Side-chain replacements in an antibody Fv directed at a PIN domain nuclease

A phenylalanine at the end of a helix in the PIN domain nuclease from Opitutae touches both chains of the antibody Fv examined here. The site around it mixes hydrophobic side chains, charged groups and exposed backbone. All structures, and every gain, loss or lack of change described, are estimated by computation rather than measured.

Target: MVLVDTSVWIDFLRQGNEKLKKLLEDGEVVTHPLVIGELHIGNISKRKQFIKLLDDLPAIRECSHTEVLYFIEERKLYGKGIGYFDAAILCSAIIFETPLWTLDKRLDSISEALTSRWR

Starting Fv: VH: EVQLVQSGAEVKKPGESLKISCKGSGYIFTHSYIGWVRQMPGKGLEWMGIIYPNNSKTRYSPSFQGQVTISADKSITTAYLQWSSLKASDTAMYYCARQDLNKYGYALDLWGQGTLVTVSS VL: DIVMTQTPLSSPVTLGQPASISCRSSQSLRRPFNINFLSWLQQRPGQPPRLLIYEASKRFSGVPDRFSGSGAGTDFTLKISRVEAEDVGVYYCMQSLNGTYTFGGGTKVEIK

Predicted structure:
Amino acid sequence: MVLVDTSVWIDFLRQGNEKLKKLLEDGEVVTHPLVIGELHIGNISKRKQFIKLLDDLPAIRECSHTEVLYFIEERKLYGKGIGYFDAAILCSAIIFETPLWTLDKRLDSISEALTSRWR
Amino acid sequence: EVQLVQSGAEVKKPGESLKISCKGSGYIFTHSYIGWVRQMPGKGLEWMGIIYPNNSKTRYSPSFQGQVTISADKSITTAYLQWSSLKASDTAMYYCARQDLNKYGYALDLWGQGTLVTVSS
Amino acid sequence: DIVMTQTPLSSPVTLGQPASISCRSSQSLRRPFNINFLSWLQQRPGQPPRLLIYEASKRFSGVPDRFSGSGAGTDFTLKISRVEAEDVGVYYCMQSLNGTYTFGGGTKVEIK
């Protein structure tokens, strides 16, 4: 199972992504509630069709705000150029041992250091 | 209604094969794992293994590896537990249970009614 | 394998009085950020098990608030504040940490 972040979904929507397409066909993709929310805010072509695709995918457990704040302090993630949503997504990935796939270089580097990176 | 419905009780002889089923309904079958749990007469619960029906990937308890086969058919929202050659010691109640993917700390949040398997000469 | 030890094996209780069930694991069930991969199940006579408590202390939907879970790491407790007749059955703890599951031996709760 692979936790796919917003950046990968945006890449898929703009130009396709053969790796993501394969993972979707193989049933290996899991979503996160915050990733879903970020995608909903975007200007999406074929919006209803894409939202239905997302609704058909399983979602990882979202960490509570308190759990995410504790995670940020424990792992010293402050001041590293990632947002709160990135920290929350990482929290879920680590706790539930679900590798994270992202195209954001800062998030990818932090995910690798935390041994949460997919690939 | 969200439920797991198992196949009916079985009476078998040693050496026979058996395949029992667990049908999920009222939820998205590919959003969860299906596990199998044995309860021998008068005994506690034993985890046998788990399957993710969407990709058919399985994980077995070491005690049951090579003893049973777990499979699923997502097109009919059904998981299976199978023996190639039953033993009298396989006499037990068998439950299927759902793990909603990562949601409840991997807890088993929905259980089938059980399938009683009796293996006797 | 993670071994789960439950005590007591049997808990006869007067109706309306509290019951307390202990579960000990051979390894810590705590993952980072104080999340414990421990569940409590109830099996009423002649019925399949049902989930009561997940993540050590969180009540599953529809579970009465007289059931509470506590503990962390290797030591966990299920409490029933006021035992009712419908609470008769066997209670199991279950660990779910490393993609394998093990159950405690069970605790029989009965009305005396």
């Amino acid at each position: 199972m692979v936790l796919v972040d917003t950046s990968v979904w945006i890449d898929f929507l703009r130009q396709g992504n053969e790796k993501l397409k394969k993972l979707l066909e193989d049933g290996e993709v899991v979503t996160h509630p915050l990733v879903i929310g970020e995608l909903h805010i975007g200007n999406i072509s074929k919006r209803k069709q894409f939202i239905k695709l997302l609704d058909d995918l399983p979602a990882i457990r979202e960490c509570s705000h308190t759990e995410v704040l504790y995670f940020i302090e424990e792992r010293k993630l402050y001041g590293k150029g990632i947002g709160y949503f990135d920290a929350a997504i990482l929290c879920s990935a680590i706790i539930f041992e679900t590798p994270l796939w992202t195209l954001d270089k800062r998030l990818d580097s932090i995910s690798e250091a935390l041994t949460s990176r997919w690939r | 209604e969200v439920q797991l419905v198992q196949s009916g009780a079985e009476v078998k002889k040693p050496g026979e094969s058996l395949k029992i089923s667990c049908k999920g309904s009222g939820y998205i079958f590919t959003h969860s794992y299906i596990g199998w749990v044995r309860q021998m007469p008068g005994k506690g619960l034993e985890w046998m293994g788990i399957i993710y029906p969407n990709n058919s990937k399985t994980r077995y308890s070491p005690s049951f590896q090579g003893q049973v086969t777990i499979s699923a058919d997502k097109s009919i929202t059904t998981a299976y537990l199978q023996w190639s050659s039953l033993k009298a010691s396989d006499t037990a109640m068998y439950y299927c249970a759902r793990q909603d993917l990562n949601k409840y700390g991997y807890a088993l949040d929905l259980w089938g009614q059980g399938t009683l398997v009796t293996v006797s000469s | 394998d993670i071994v789960m030890t439950q005590t007591p094996l049997s808990s006869p209780v007067t109706l309306g009085q509290p019951a307390s069930i202990s579960c000990r694991s051979s390894q810590s069930l705590r993952r980072p950020f104080n999340i414990n991969f421990l569940s409590w199940l109830q099996q009423r006579p002649g019925q399949p098990p049902r989930l009561l408590i997940y993540e050590a202390s969180k009540r599953f939907s529809g579970v009465p608030d007289r059931f509470s879970g506590s503990g962390a790491g290797t030591d966990f407790t299920l409490k029933i504040s006021r035992v009712e007749a419908e609470d008769v059955g066997v209670y199991y703890c279950m660990q779910s940490l490393n993609g394998t599951y093990t159950f405690g031996g069970g605790t029989k709760v009965e009305i005396k």

Antibody residues carry the prefix H: (heavy) or L: (light), and target residues have none. Numbering is sequential along each chain. Each mutant is made from, and compared with, the parent sequence, meaning the best design up to that point.

(1) H:K57N, in CDR-H2, ranks lower than the parent sequence. The lysine forms a salt bridge with E28 in a target loop, whereas asparagine is shorter and neutral. The mutant cannot be placed reliably on the target, so loss of the charge pair is an inferred cause.

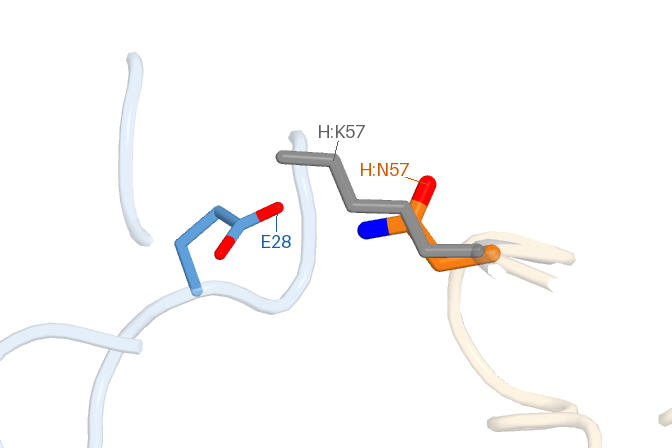
H:K57N beside E28, with the old side chain in gray, the new one in orange and target residues in blue. The close-ups each come from a single predicted structure, whose polar contacts are dashed; some don't hold up in repeat predictions, and the text doesn't count them.

(2) H:N54G, in the same loop, is a poorer predicted binder. The asparagine only grazes G27, and the mutant has no dependable bound model, so contacts do not explain the result. Glycine may make the loop too flexible.

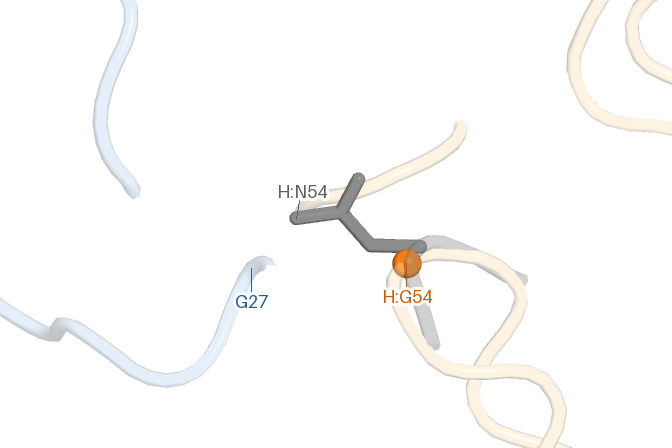
H:N54G near G27, laid onto the parent's pose.

(3) With L:E55D in CDR-L2, the design scores below the parent sequence. The glutamate pairs with R61 while lying close to the like charge of E67. Aspartate keeps the charge but is one methylene shorter and may reach the arginine less well, although its position is uncertain.

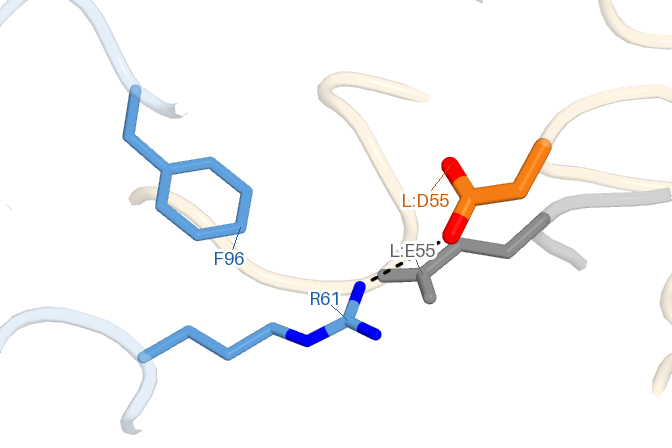
L:E55D with target residues R61 and F96.

(4) L:K58M, also in CDR-L2, is expected to give a weaker binder. The lysine lies near the positive R61, so a neutral methionine should remove some repulsion. That contact does not account for the decline, and no trustworthy arrangement emerges for the mutant.

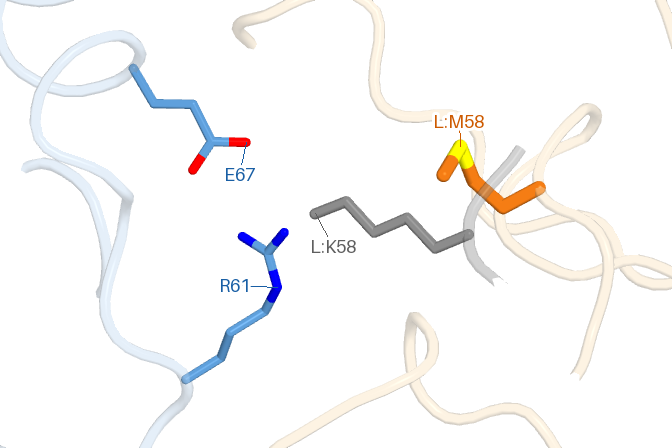
L:K58M with target residues R61 and E67.

(5) The modelled interface deteriorates with H:Y52V in CDR-H2. The tyrosine rests against M1, and aromatic rings make good partners for methionine. A short, branched valine probably cannot cover the same surface, though the new contacts are unresolved.

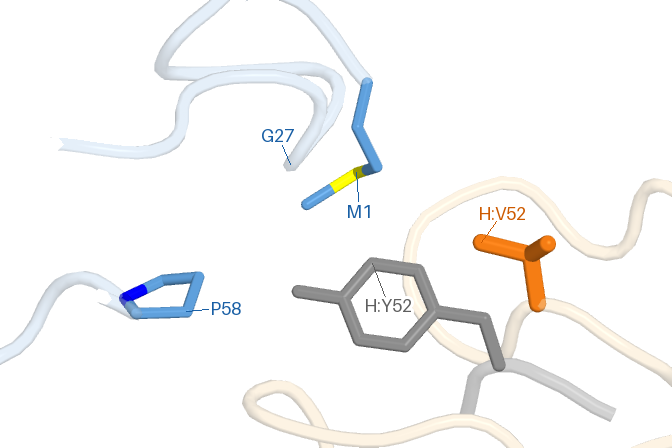
H:Y52V shown with M1, G27 and P58.

(6) L:P32R, in CDR-L1, ranks lower. The proline makes only marginal contact with R75 and I95, and the mutant's binding geometry is uncertain. Arginine could be repelled by R75, and it also removes the constraint that proline places on the backbone.

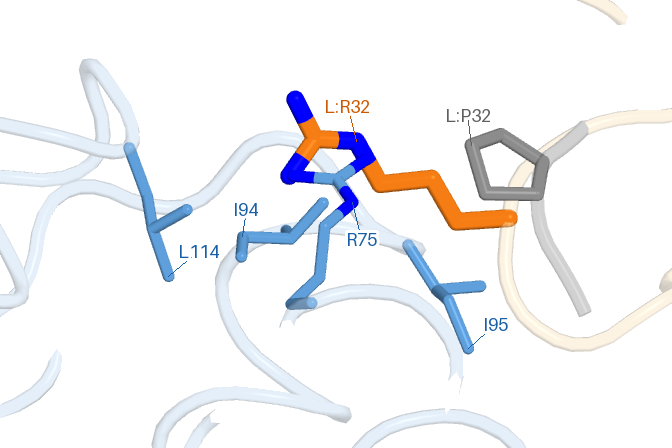
L:P32R laid onto the parent's pose, with R75, I94, I95 and L114.

(7) H:K57Y scores below the parent sequence. Tyrosine offers this CDR-H2 position a ring and a hydroxyl, but no charge to pair with E28. Although the complex is not modelled with confidence, the asparagine and tyrosine results together suggest that the lysine's salt bridge matters.

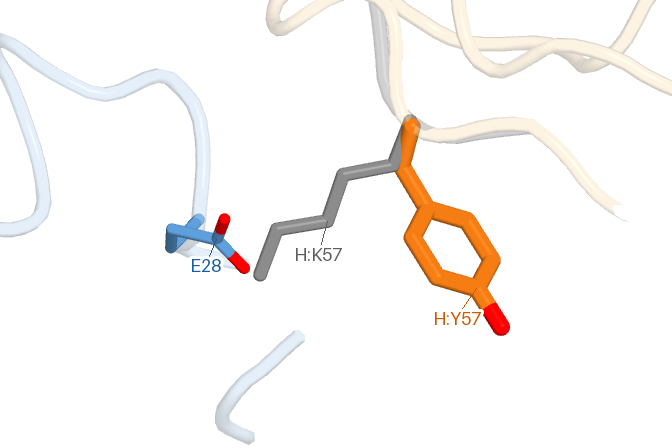
H:K57Y beside E28, superimposed on the parent's pose.

(8) H:L101R, in CDR-H3, yields a poorer predicted binder. The leucine lies against the nonpolar ring of P58. A long, charged side chain is plausibly costly to bury there, but no reliable structure shows where the arginine goes.

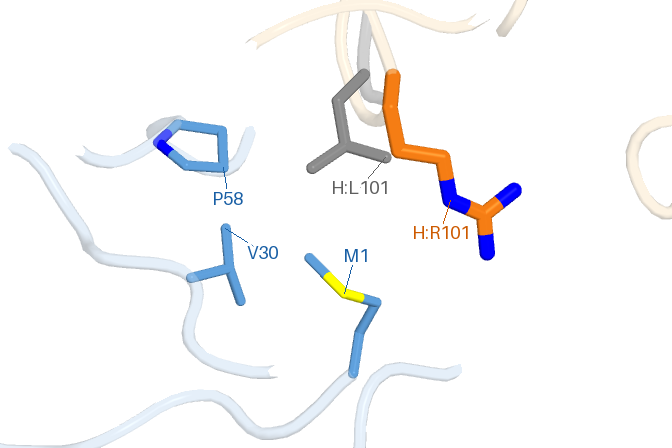
H:L101R with target residues M1, V30 and P58.

(9) L:K58N ranks lower than the parent sequence. Like methionine, asparagine removes the CDR-L2 charge near R61 and leaves the binding mode undefined. That polar and nonpolar replacements both lose ground suggests a use for the lysine that its proximity to R61 does not reveal.

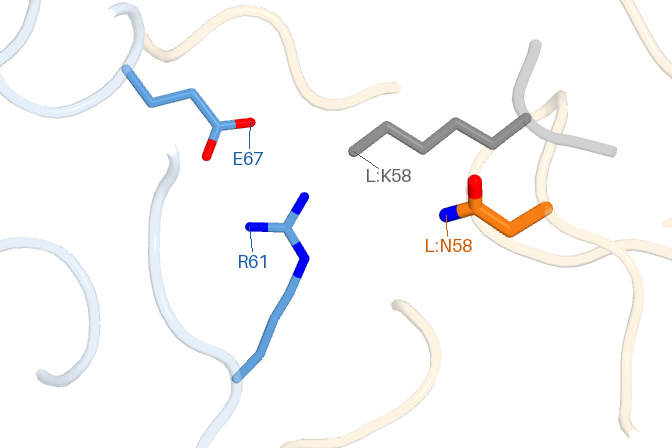
L:K58N shown with R61 and E67.

(10) The CDR-H3 mutant H:N102F is expected to be a weaker binder. The asparagine fits against I60 and F96 and hydrogen-bonds to T98. A phenyl ring cannot make that bond and may be too bulky despite its hydrophobic neighbours, though the mutant's model is too uncertain to confirm this.

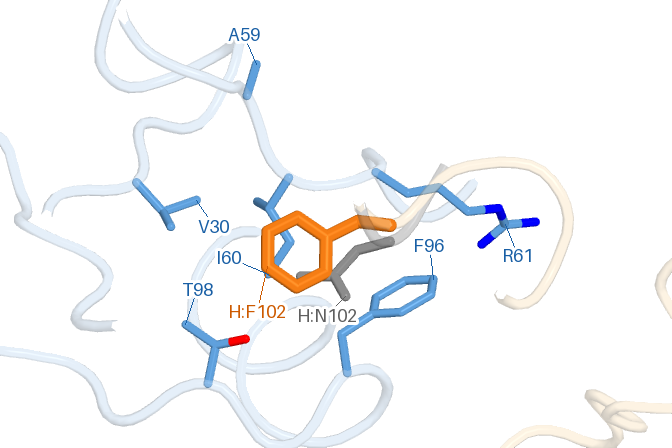
H:N102F among V30, A59, I60, R61, F96 and T98.

(11) With L:F37L in CDR-L1, the modelled interface deteriorates. The phenylalanine covers I95 and F96 at the end of the target helix. Leucine is also hydrophobic, so the ring's breadth and flat shape may be what counts; leucine's own contacts cannot be assigned.

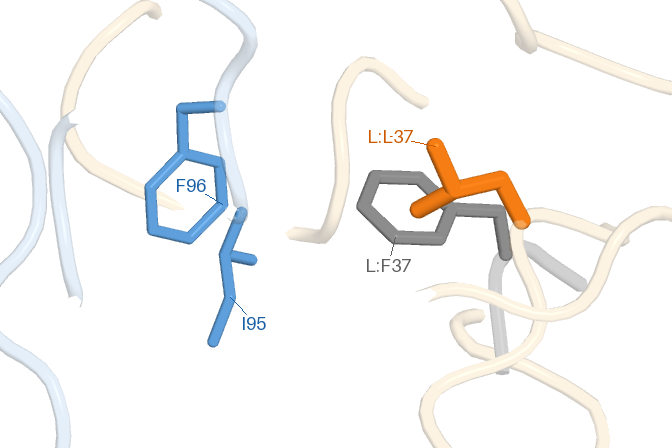
L:F37L beside I95 and F96.

(12) H:K103D, in CDR-H3, scores below the parent sequence, which is still the starting Fv. The lysine just brushes R61, and reversing its charge could in principle attract that arginine. With no credible placement for the mutant, the contacts leave this outcome unexplained.

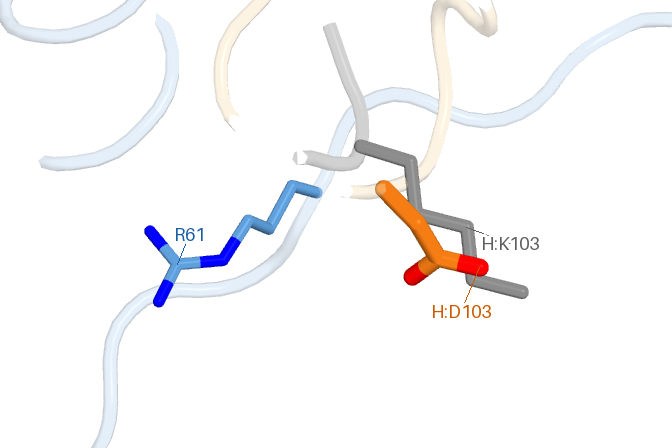
H:K103D with target residue R61.

(13) L:F33A, in CDR-L1, ranks far higher and becomes the parent sequence. The phenylalanine lies against Y70, F71, E74, R75 and I95. Alanine instead touches E67 and hydrogen-bonds through its backbone to E74, while the neighbouring L:P32 gains contact with F71. The large ring may have held the loop away from the helix, with the methyl group letting it settle. A side chain that touches a broad surface does not necessarily fit it well.

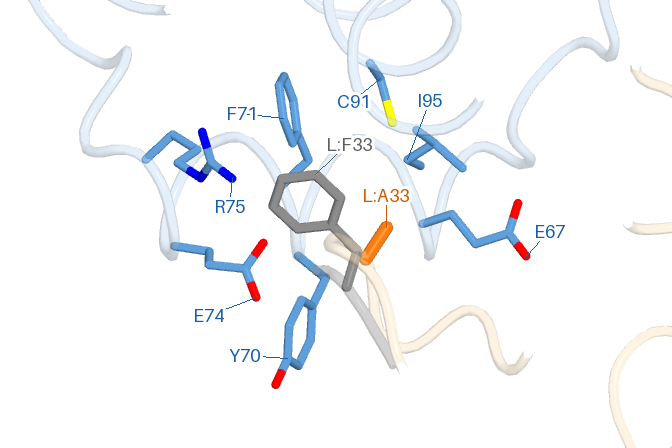
L:F33A with E67, Y70, F71, E74, R75, C91 and I95.

(14) The modelled interface improves with L:P32D, which is carried forward alongside L:F33A. Where proline contacts F71, aspartate contacts both F71 and I95 and forms a salt bridge with R75. That pairing appears to outweigh the nearby negative charge of E74. In CDR-H2, H:N55 also gains packing against E28.

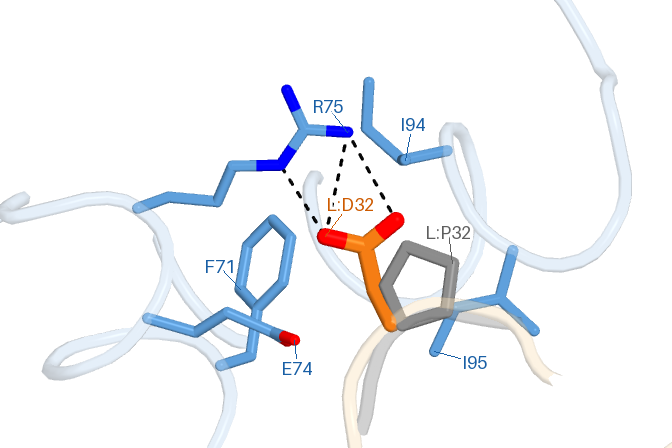
L:P32D with F71, E74, R75, I94 and I95.

(15) L:D32Y is a poorer predicted binder than the new parent sequence, so the aspartate stays. Tyrosine lies against F71, E74 and R75, and H:N102 picks up contact with A59, but the R75 salt bridge and the I95 contact are lost. Aromatic packing seems not to make up for the charge pair. A preference for negative charge also fits the arginine result, although that mutant still contains L:F33.

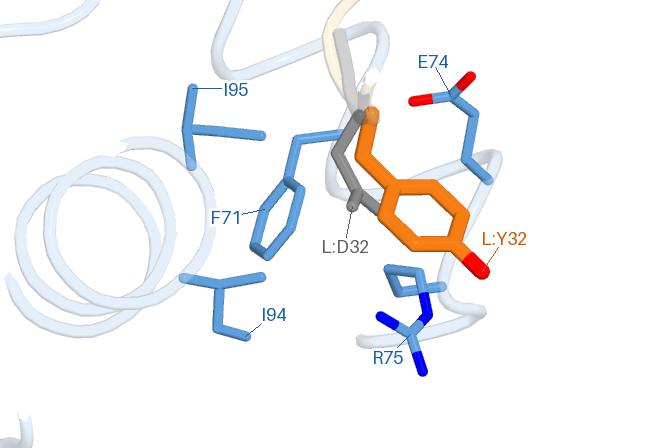
L:D32Y shown with F71, E74, R75, I94 and I95.

(16) H:N102S scores above the parent sequence and is retained. In this parent the asparagine leans on I60. Serine instead sits against A59, and the two residues form a backbone-to-backbone hydrogen bond, while H:L101 loses a contact with V30. A smaller side chain probably lets the CDR-H3 main chain approach the target loop, consistent with the lower rank of phenylalanine here.

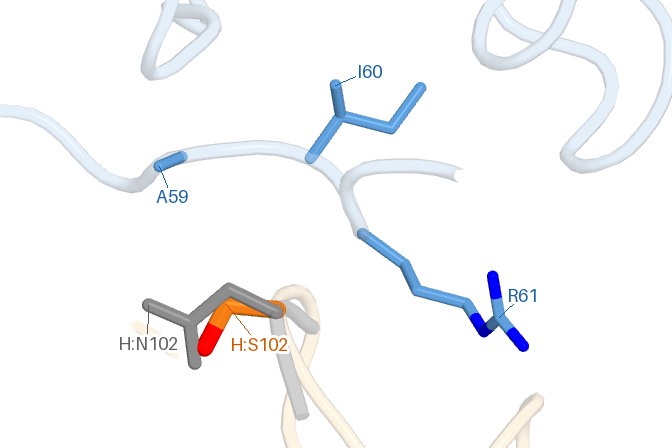
H:N102S beside A59, I60 and R61.

(17) H:N55R, in CDR-H2, is expected to be a far weaker binder and is not kept. The asparagine packs against E28 and hydrogen-bonds to it, whereas arginine reaches to D26 and forms a salt bridge. Elsewhere, H:Y33 loses contact with M1, and the backbone bond between H:S102 and A59 disappears. The new charge pair apparently comes at the cost of the heavy chain's wider fit.

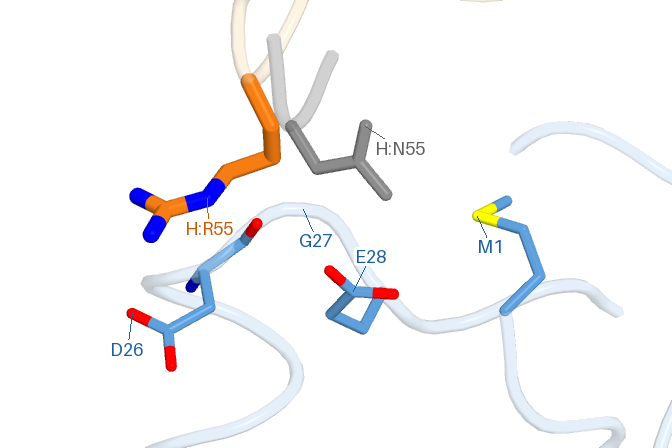
H:N55R with M1, D26, G27 and E28.

The highest-ranked design combines L:F33A, L:P32D and H:N102S. It is a far better predicted binder than the starting Fv, and its interface is modelled with confidence.

Final Fv: VH: EVQLVQSGAEVKKPGESLKISCKGSGYIFTHSYIGWVRQMPGKGLEWMGIIYPNNSKTRYSPSFQGQVTISADKSITTAYLQWSSLKASDTAMYYCARQDLSKYGYALDLWGQGTLVTVSS VL: DIVMTQTPLSSPVTLGQPASISCRSSQSLRRDANINFLSWLQQRPGQPPRLLIYEASKRFSGVPDRFSGSGAGTDFTLKISRVEAEDVGVYYCMQSLNGTYTFGGGTKVEIK

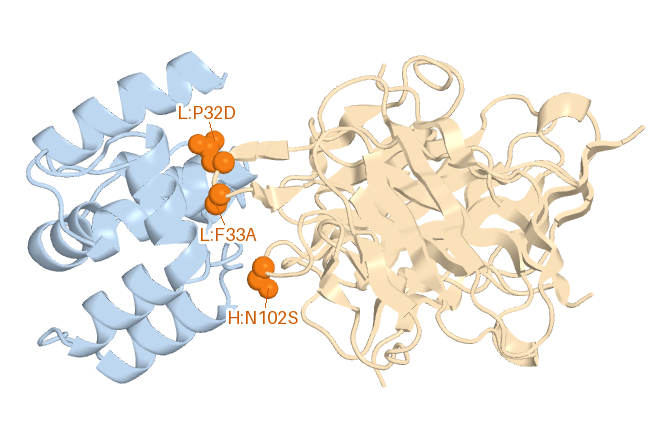
The final complex, with the target in pale blue, the Fv in pale orange and side chains that differ from the start as orange spheres.

On the target's helices, the predictions favor aromatic and aliphatic cover for I95 and F96, supplied by L:F37, H:Y106 and L:I35. Beside this patch they favor a small residue at L:33, whose backbone can reach E74, and an aspartate at L:32 facing R75. Along the target loops they favor an aromatic H:Y52 against M1, a nonpolar H:L101 against M1 and P58, and a small H:S102. Exposed target backbone is a recurring partner: H:L101 and H:S102 bond to it at R61 and A59, H:H31 at D56 and L57, and H:N54 at G27.

The preferred charge pairs are H:K57 with E28 and a full-length glutamate, L:E55, with R61. L:K58 also bridges to E67 in the final model, which may explain why neutral replacements rank lower, and the untested L:R31 pairs with E97. The predictions argue against bulky rings at L:33 and H:102, arginine at L:32 or H:101, glycine at H:54, aspartate at H:103, and trimming the rings of H:Y52 or L:F37. They particularly favor keeping the compact H:N55 on E28 over reaching for a new salt bridge with arginine.